# Tuning a nanobody against a Planococcaceae ORF6C domain-containing protein

The target, an ORF6C domain-containing protein from Planococcaceae (possibly a single domain of it): MLPLQLRLRKAVSTRVYEMTDDPDARQVYFRLLYAALKRRYHVRSYREIKQSQLQDALRFIENWRGGYYE

The starting nanobody: QVQLQESGGGLVQPGGSLRLSCAASGSISIFNFMGWYRQPPGKQREWVATILRSGDTLYADSVKGRFAISRDNAKNTVYLQMNDLKPEDTAVYYCNADKIGGTSWGQGTQVTVSS

This is the structural model for those sequences.
Amino acid sequence: MLPLQLRLRKAVSTRVYEMTDDPDARQVYFRLLYAALKRRYHVRSYREIKQSQLQDALRFIENWRGGYYE
Amino acid sequence: QVQLQESGGGLVQPGGSLRLSCAASGSISIFNFMGWYRQPPGKQREWVATILRSGDTLYADSVKGRFAISRDNAKNTVYLQMNDLKPEDTAVYYCNADKIGGTSWGQGTQVTVSS
């Protein structure tokens, strides 16, 4: 796994755990946040996000509020 | 704190249908999502379906095409229409609702599909 992908996965996990303590709700938040990333960057998988997009992606994840676009 | 109460469970033959309801004690528009989980006998609770604030729906592969989640914001109620029921759908079904800072769960309603 590339260092870029590890940073994205860690950021996603950190944000989802901040949003809820309920393991079942975390399952849904993971699905939503990964879907939001794919939509924002027009990719089929977060693994296709490029190094040039990394800082924007990290900021998006850190500020994500549970929505499809935000 | 919003309270959730499930209803509509019961005993049904394979191939039958049931409609579960989850009535909330307050506005459901505050939640990021609401959904259904089930706990089969002797197994861990598993996700079934979710409806997002947007109205978009998500389903577990085992129920896709047979179950439909919906909601009525005016009645503060979420529904699970279950069609073509199978013995493996036997479980206690729980409704939940989640927002940042809190998750609400119902007490559950028993669904038994008996051949």

The target site combines helical residues, including Met19, Asp24, Ala25, Val28, Tyr29, Arg31 and Leu32, with loop residues such as Asp22, Arg65 and Tyr68. The nanobody meets it with its CDR loops and framework, where Tyr37, Arg45 and Trp105 gather around target Asp24.

Every structure and binding effect here is a computer prediction, not a measurement. Residues are numbered sequentially along each chain, without an antibody numbering scheme. Substitutions are always in the nanobody, and each mutant is compared with its parent, the best design up to that point.

## 1. What does Leu58→Phe + Thr103→Gly do?

Leu58 in CDR2 grazes target Leu32, and Thr103 in CDR3 rests on target Asp22. Computed binding goes down, so the starting design stays the parent. The mutant cannot be placed reliably on the target. Extra bulk at 58 or the missing side chain at 103 could be responsible.

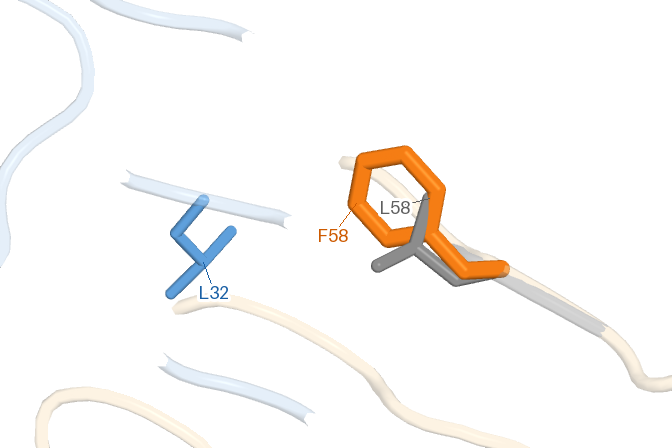
Leu58→Phe laid onto the parent's pose near target Leu32, with the old side chain gray, the new one orange and target residues blue. The close-ups each come from a single predicted structure, whose polar contacts are dashed; the discussion ignores those that don't recur across predictions.

## 2. How does Gly55→Asp + Asp98→Val fare?

Gly55 in CDR2 has no lasting target contact. Asp98 in CDR3 lies against target Ala25 and Tyr29, hydrogen-bonding to the tyrosine. Predicted affinity rises sharply, and this mutant becomes the parent. Val98 touches the same residues without the hydrogen bond, while Asp55 stays clear of the target. Removing a charge from a largely nonpolar patch is a plausible benefit, though neither substitution is tested alone.

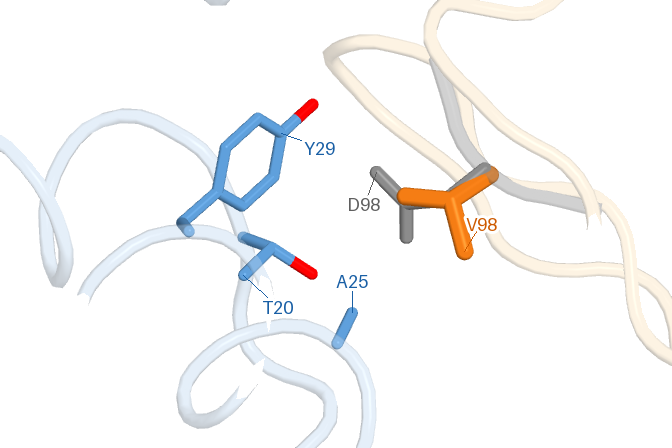
Asp98→Val with target Thr20, Ala25 and Tyr29.

## 3. What comes of Leu52→Asp + Lys99→Pro?

Leu52 in CDR2 sits against target Leu32 and Tyr68, while Lys99 in CDR3 only brushes target Tyr29. The pair is strongly disfavored by the calculation and is dropped. No dependable pose emerges. Aspartate brings charge to a hydrophobic contact and proline restricts the CDR3 backbone, so either might do harm.

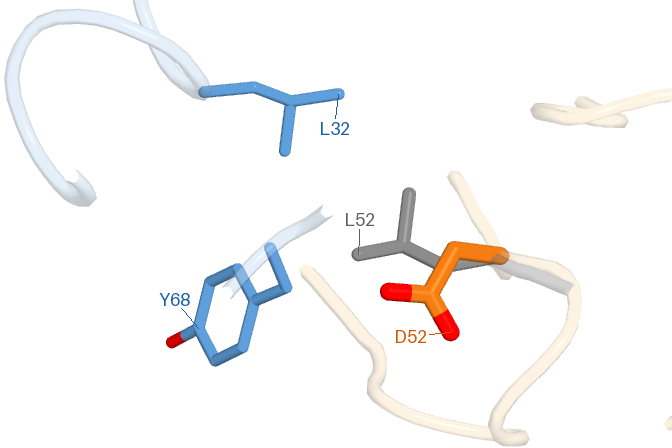
Leu52→Asp laid onto the parent's pose, with target Leu32 and Tyr68.

## 4. What is the effect of Leu52→Phe?

An aromatic ring replaces the leucine that touches target Leu32 and Tyr68. The mutant is inferior by the score, and leucine stays. Phe52 keeps those partners and reaches target Val28, but nanobody Phe33 loses touch with target Leu32. The larger ring may crowd its neighbor, so an added contact need not be a gain.

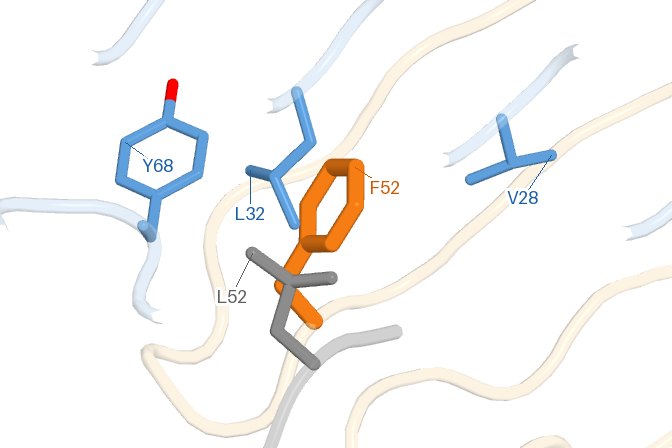
Leu52→Phe with target Val28, Leu32 and Tyr68.

## 5. What about Leu52→Asp by itself?

The leucine against target Leu32 and Tyr68 again becomes aspartate, now with nanobody Lys99 intact. Predicted affinity falls steeply, leaving the parent unchanged. The pose is again uncertain. Aspartate is enough to cause a large loss without Pro99, probably because a carboxylate gives up water for little return on this nonpolar surface.

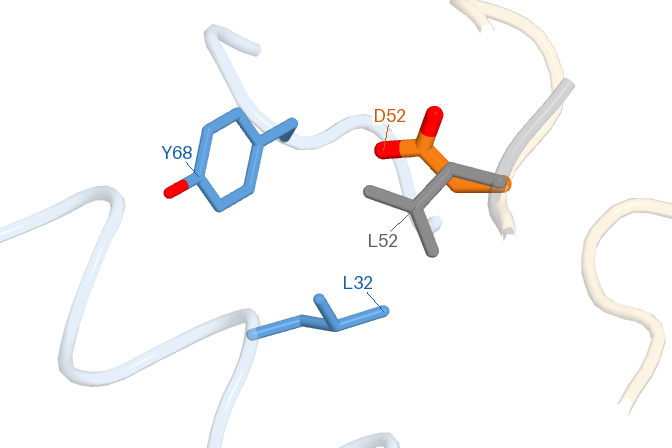
Leu52→Asp alone, laid onto the parent's pose beside target Leu32 and Tyr68.

## 6. Where does Val98→Thr lead?

Val98 lies on target Ala25 and Tyr29, and threonine has nearly its shape, with a hydroxyl in place of a methyl. Computed binding goes down, so valine is retained. Thr98 touches the same residues, although nanobody Asp56 slips off target Tyr68. The patch seems to prefer a nonpolar side chain, which also fits the earlier gain when Asp98 was replaced.

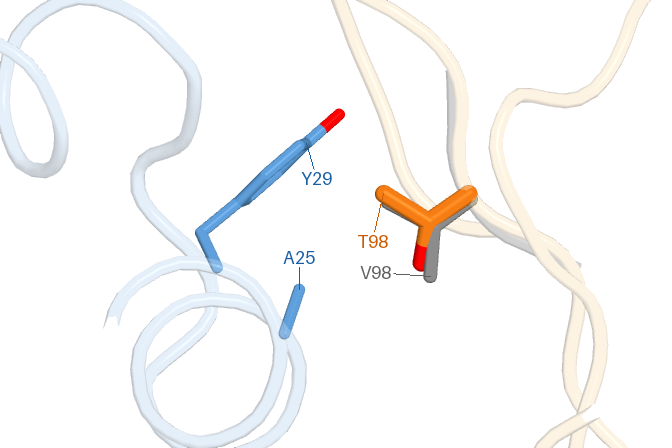
Val98→Thr with target Ala25 and Tyr29.

## 7. How does Ile100→Ser compare?

Ile100 in CDR3 leans on target Met19. The substitution is predicted to be damaging and is not kept. Ser100 makes no consistent target contact. Elsewhere, nanobody Leu58 settles on target Leu32 and nanobody Thr103 hydrogen-bonds to target Asp22, but these apparently cannot make up for the lost hydrophobic contact with methionine.

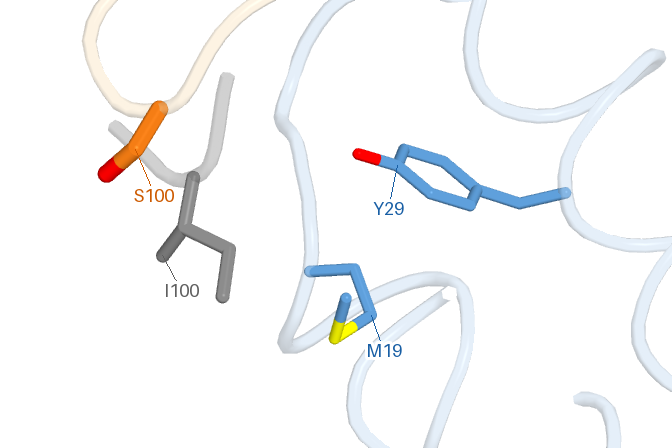
Ile100→Ser with target Met19 and Tyr29.

## 8. What happens with Ser54→Phe?

Ser54 in CDR2 skims target Tyr68. The change is predicted to be tolerated, with about the same result as the parent, which stays in place. Phe54 finds no stable partner on the target. An aromatic ring near a tyrosine evidently does not guarantee stacking.

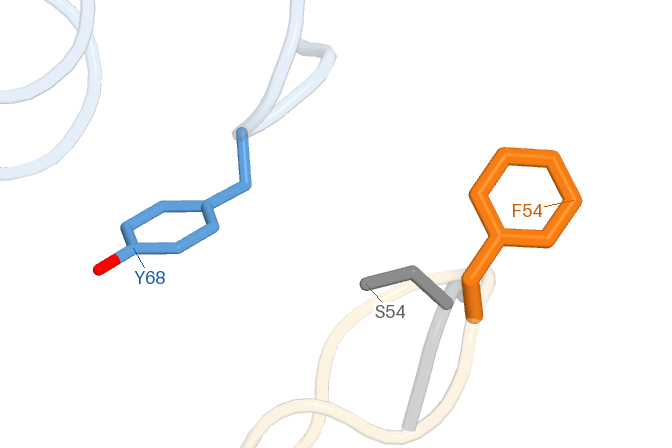
Ser54→Phe with target Tyr68.

## 9. What does Asp56→Glu + Gly101→Thr bring?

Asp56 in CDR2 rests on target Tyr68, and Gly101 in CDR3 lightly touches target Met19. This mutant is far inferior by the score and is set aside. Glu56 keeps Tyr68 and adds packing and a hydrogen bond with target Tyr69. The Leu58 and Thr103 contacts of mutant 7 also reappear. However, Thr101 and nanobody Ile100 both lose Met19. The loop may need glycine's flexibility there, but the substitutions cannot be judged separately.

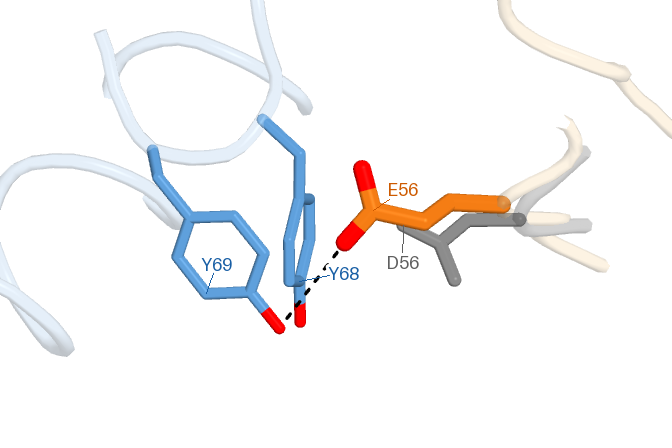
Asp56→Glu with target Tyr68 and Tyr69.

## 10. How does Asn32→Asp + Val98→Thr turn out?

Nanobody Asn32 in CDR1 hydrogen-bonds to target Tyr29, and Val98 lies against that tyrosine and target Ala25. Computed binding goes down a long way, and neither change is adopted. Both new residues preserve the old contacts, so contacts do not explain the drop. Since Thr98 alone costs less, the charge at 32 probably adds a penalty.

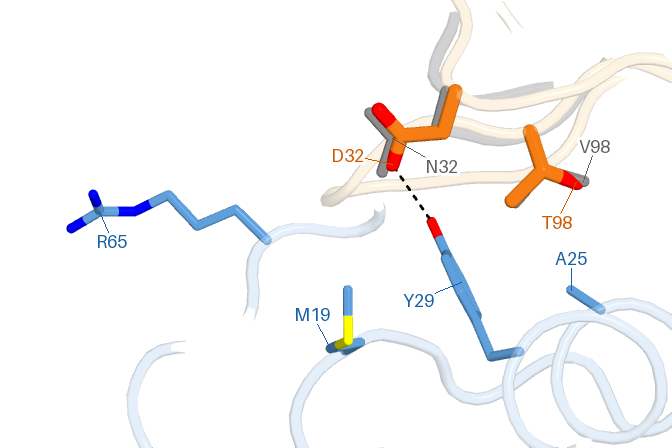
Asn32→Asp + Val98→Thr with target Met19, Ala25, Tyr29 and Arg65.

## 11. What follows from Phe33→Tyr?

Phe33 in CDR1 nestles among target Ala25, Val28, Tyr29 and Leu32, and tyrosine adds only a hydroxyl. Predicted affinity falls heavily, so phenylalanine remains. The mutant has no trustworthy pose. This hydrophobic patch may offer the hydroxyl neither room nor a hydrogen-bonding partner.

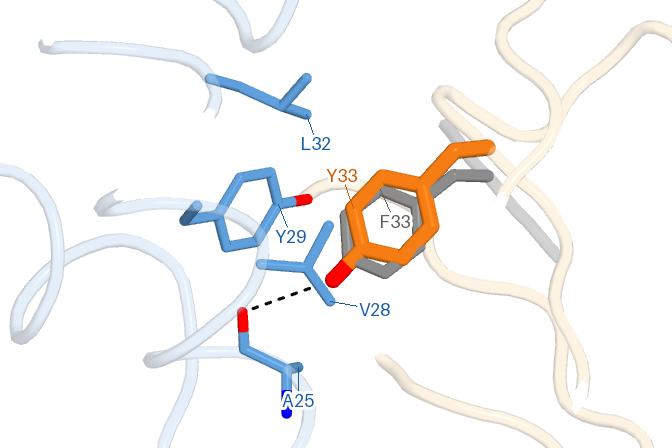
Phe33→Tyr with target Ala25, Val28, Tyr29 and Leu32.

## 12. What does Ile100→Val + Gly101→Glu change?

Ile100 lies against target Met19, which Gly101 just brushes. The calculation disfavors the pair, and the parent stands. Neither new residue holds a target contact, though the Leu58 and Thr103 contacts of mutant 7 return. Valine may be too short, or glutamate may reshape the loop. As in mutants 7 and 9, losing Met19 accompanies a poorer prediction.

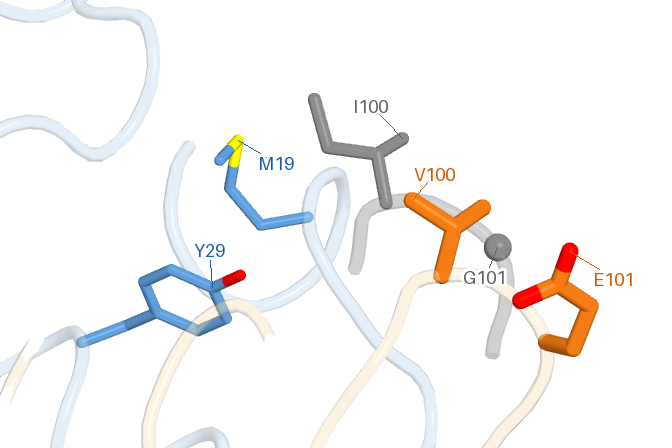
Ile100→Val + Gly101→Glu with target Met19 and Tyr29.

## 13. What is the result of Phe33→Asp + Ser54→His?

Phe33 covers target Ala25, Val28, Tyr29 and Leu32, whereas Ser54 has only a glancing contact with target Tyr68. The combination is predicted to be highly damaging and is discarded. Its placement on the target is unresolved. Asp33 is the likelier cause, since that position rejects even tyrosine and 54 accepts phenylalanine, but His54 is not tested alone.

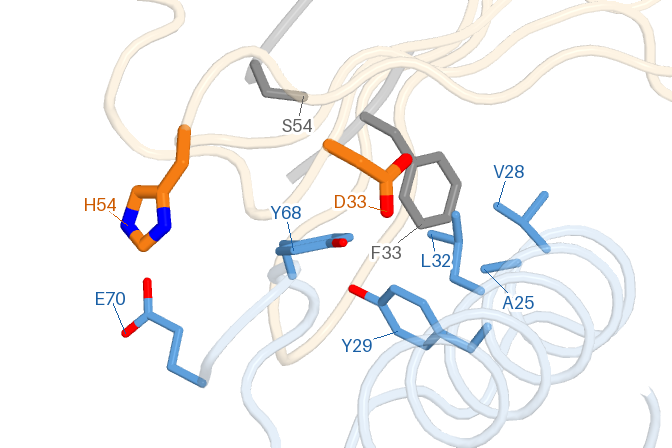
Phe33→Asp + Ser54→His with target Ala25, Val28, Tyr29, Leu32, Tyr68 and Glu70.

## 14. How does Leu52→Pro perform?

Proline replaces the CDR2 leucine that contacts target Leu32 and Tyr68. Computed binding goes up, making this the new parent. Pro52 keeps Leu32 and releases Tyr68, which nanobody Ser54 now packs against, while nanobody Asn32 gains packing with target Tyr29. A compact nonpolar ring may let the loops settle closer, avoiding both phenylalanine's bulk and aspartate's charge.

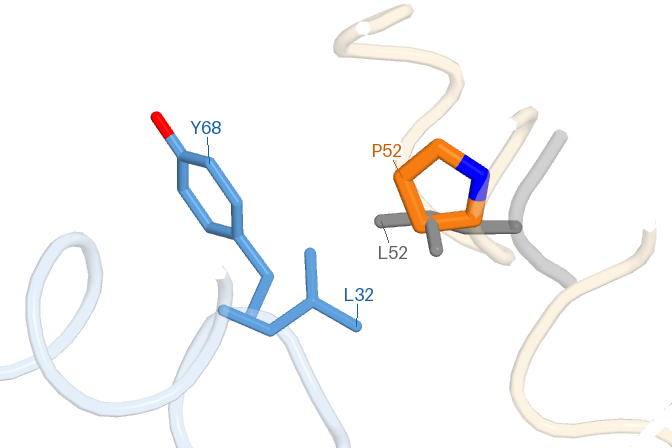
Leu52→Pro with target Leu32 and Tyr68.

## 15. What does Leu58→Arg do?

In the current parent, Leu58 lies along target Arg31. The mutant is heavily disfavored by the calculation, so leucine stays. No reliable pose is found. Leucine can cover the hydrocarbon stretch of the target's arginine, whereas a second arginine would likely bring like charges together.

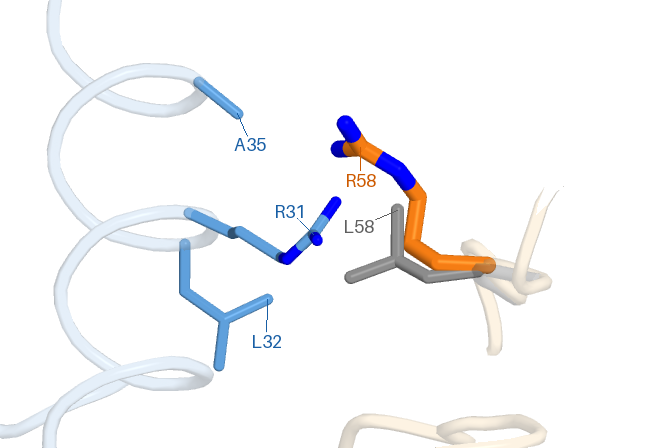
Leu58→Arg laid onto the parent's pose, with target Arg31, Leu32 and Ala35.

## 16. What about Asn32→Trp + Leu58→Asp?

Nanobody Asn32 now touches target Tyr29 and Gly66, hydrogen-bonding to Tyr29 and to the backbone of target Arg65. Leu58 rests on target Arg31. Predicted affinity falls markedly, and the parent is kept. The pose is too uncertain to read contacts from. Tryptophan may not fit asparagine's niche, and aspartate gives up a nonpolar surface even if its charge complements Arg31. Either could account for the loss.

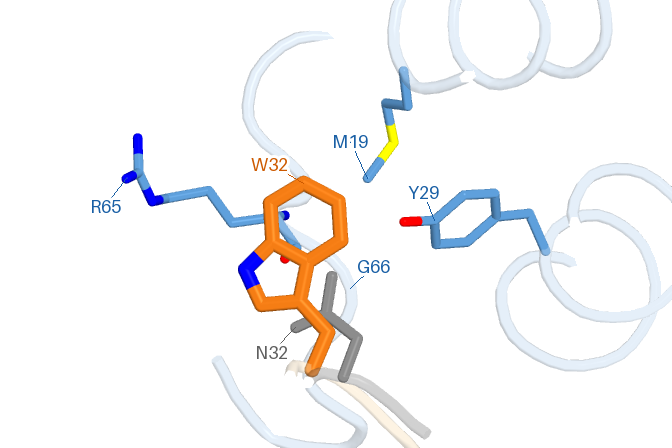
Asn32→Trp with target Met19, Tyr29, Arg65 and Gly66.

## 17. What comes of Gly102→Ser?

Gly102 in CDR3 has no persistent contact with the target. The substitution is predicted to be advantageous and is carried into the parent. Ser102 also stays off the target, but neighboring Gly101 gains a backbone-to-backbone hydrogen bond with target Met19. Serine, being less flexible than glycine, may steady the loop in a shape that permits this bond.

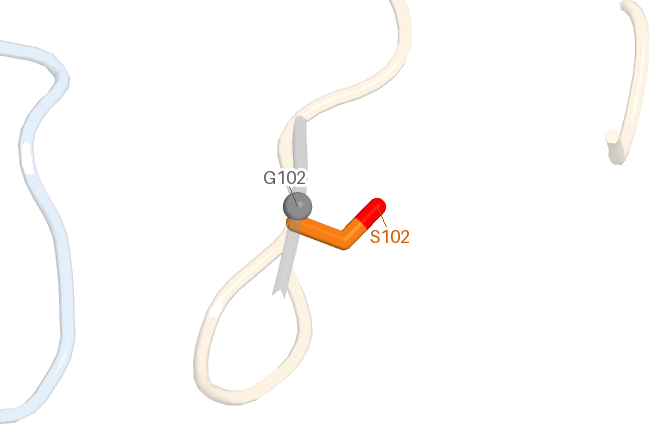
Gly102→Ser, with no target residue close enough to be drawn.

## 18. How does Leu58→Ser fare?

A small polar residue replaces the leucine lying on target Arg31. Computed binding goes down substantially, and the change is rejected. Ser58 scarcely reaches Arg31. Together with the other mutants at 58, this suggests that a medium-sized aliphatic side chain suits the spot.

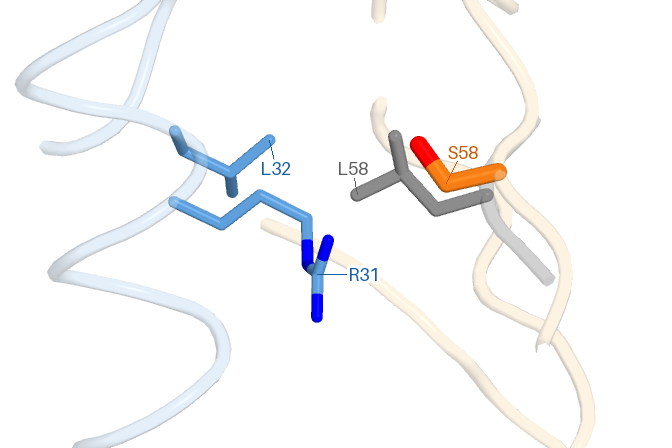
Leu58→Ser with target Arg31 and Leu32.

## 19. What happens with Phe33→His?

Histidine puts a smaller, polar ring where Phe33 meets target Ala25, Val28, Tyr29 and Leu32. By the score the mutant is much inferior, and the parent holds. His33 keeps all those partners, but nanobody Leu58 moves from target Arg31 to Leu32, and nanobody Ile100 loses the contact it has in this parent with target Arg65. As with tyrosine and aspartate, polarity seems poorly matched to this patch.

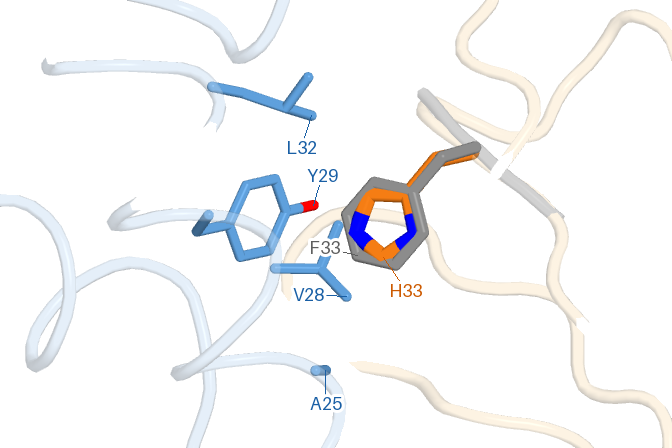
Phe33→His with target Ala25, Val28, Tyr29 and Leu32.

## Which design comes out on top?

Mutant 17 is the best overall, carrying Leu52→Pro + Gly55→Asp + Asp98→Val + Gly102→Ser. Its predicted binding is far better than that of the starting nanobody, and its interface is modelled with confidence.

Its sequence: QVQLQESGGGLVQPGGSLRLSCAASGSISIFNFMGWYRQPPGKQREWVATIPRSDDTLYADSVKGRFAISRDNAKNTVYLQMNDLKPEDTAVYYCNAVKIGSTSWGQGTQVTVSS

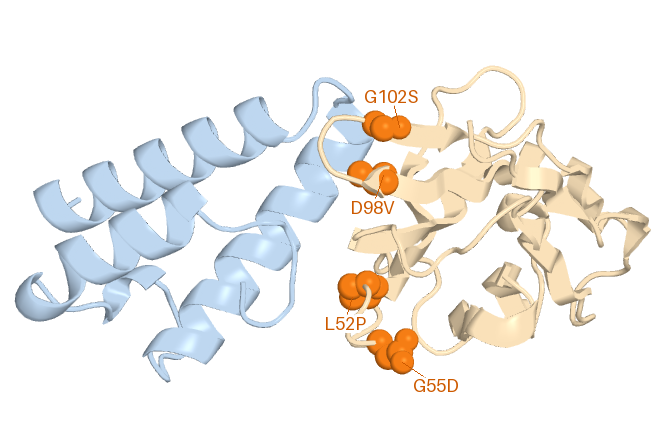
The whole final complex, with the target pale blue, the nanobody pale orange and side chains that differ from the start as orange spheres.

## What does this target want from a binder?

The predictions favor nonpolar side chains of the right size over target Ala25, Val28, Tyr29 and Leu32. In the nanobody, that means phenylalanine at 33, valine at 98 and compact proline at 52. They also favor Leu58 against target Arg31 and Ile100 against target Met19 and Arg65.

Among the polar contacts, neutral nanobody Asn32 appears well suited to bond with target Tyr29 and the Arg65 backbone. Gly101, with serine beside it, bonds to the backbone of target Met19. In the framework, Arg45 forms a salt bridge with target Asp24, Tyr37 bonds to that residue's backbone, Trp105 bonds to target Asp22 and Trp47 rests on target Arg31. These framework residues are never varied, so their importance is untested.

The calculations argue against polar groups at nanobody positions 33, 58, 98 and 100, against charge or an aromatic ring at 52, and against CDR3 changes that let go of target Met19. Position 54 appears more forgiving. Extra contacts alone do not raise predicted affinity when they come at the expense of the nonpolar fit.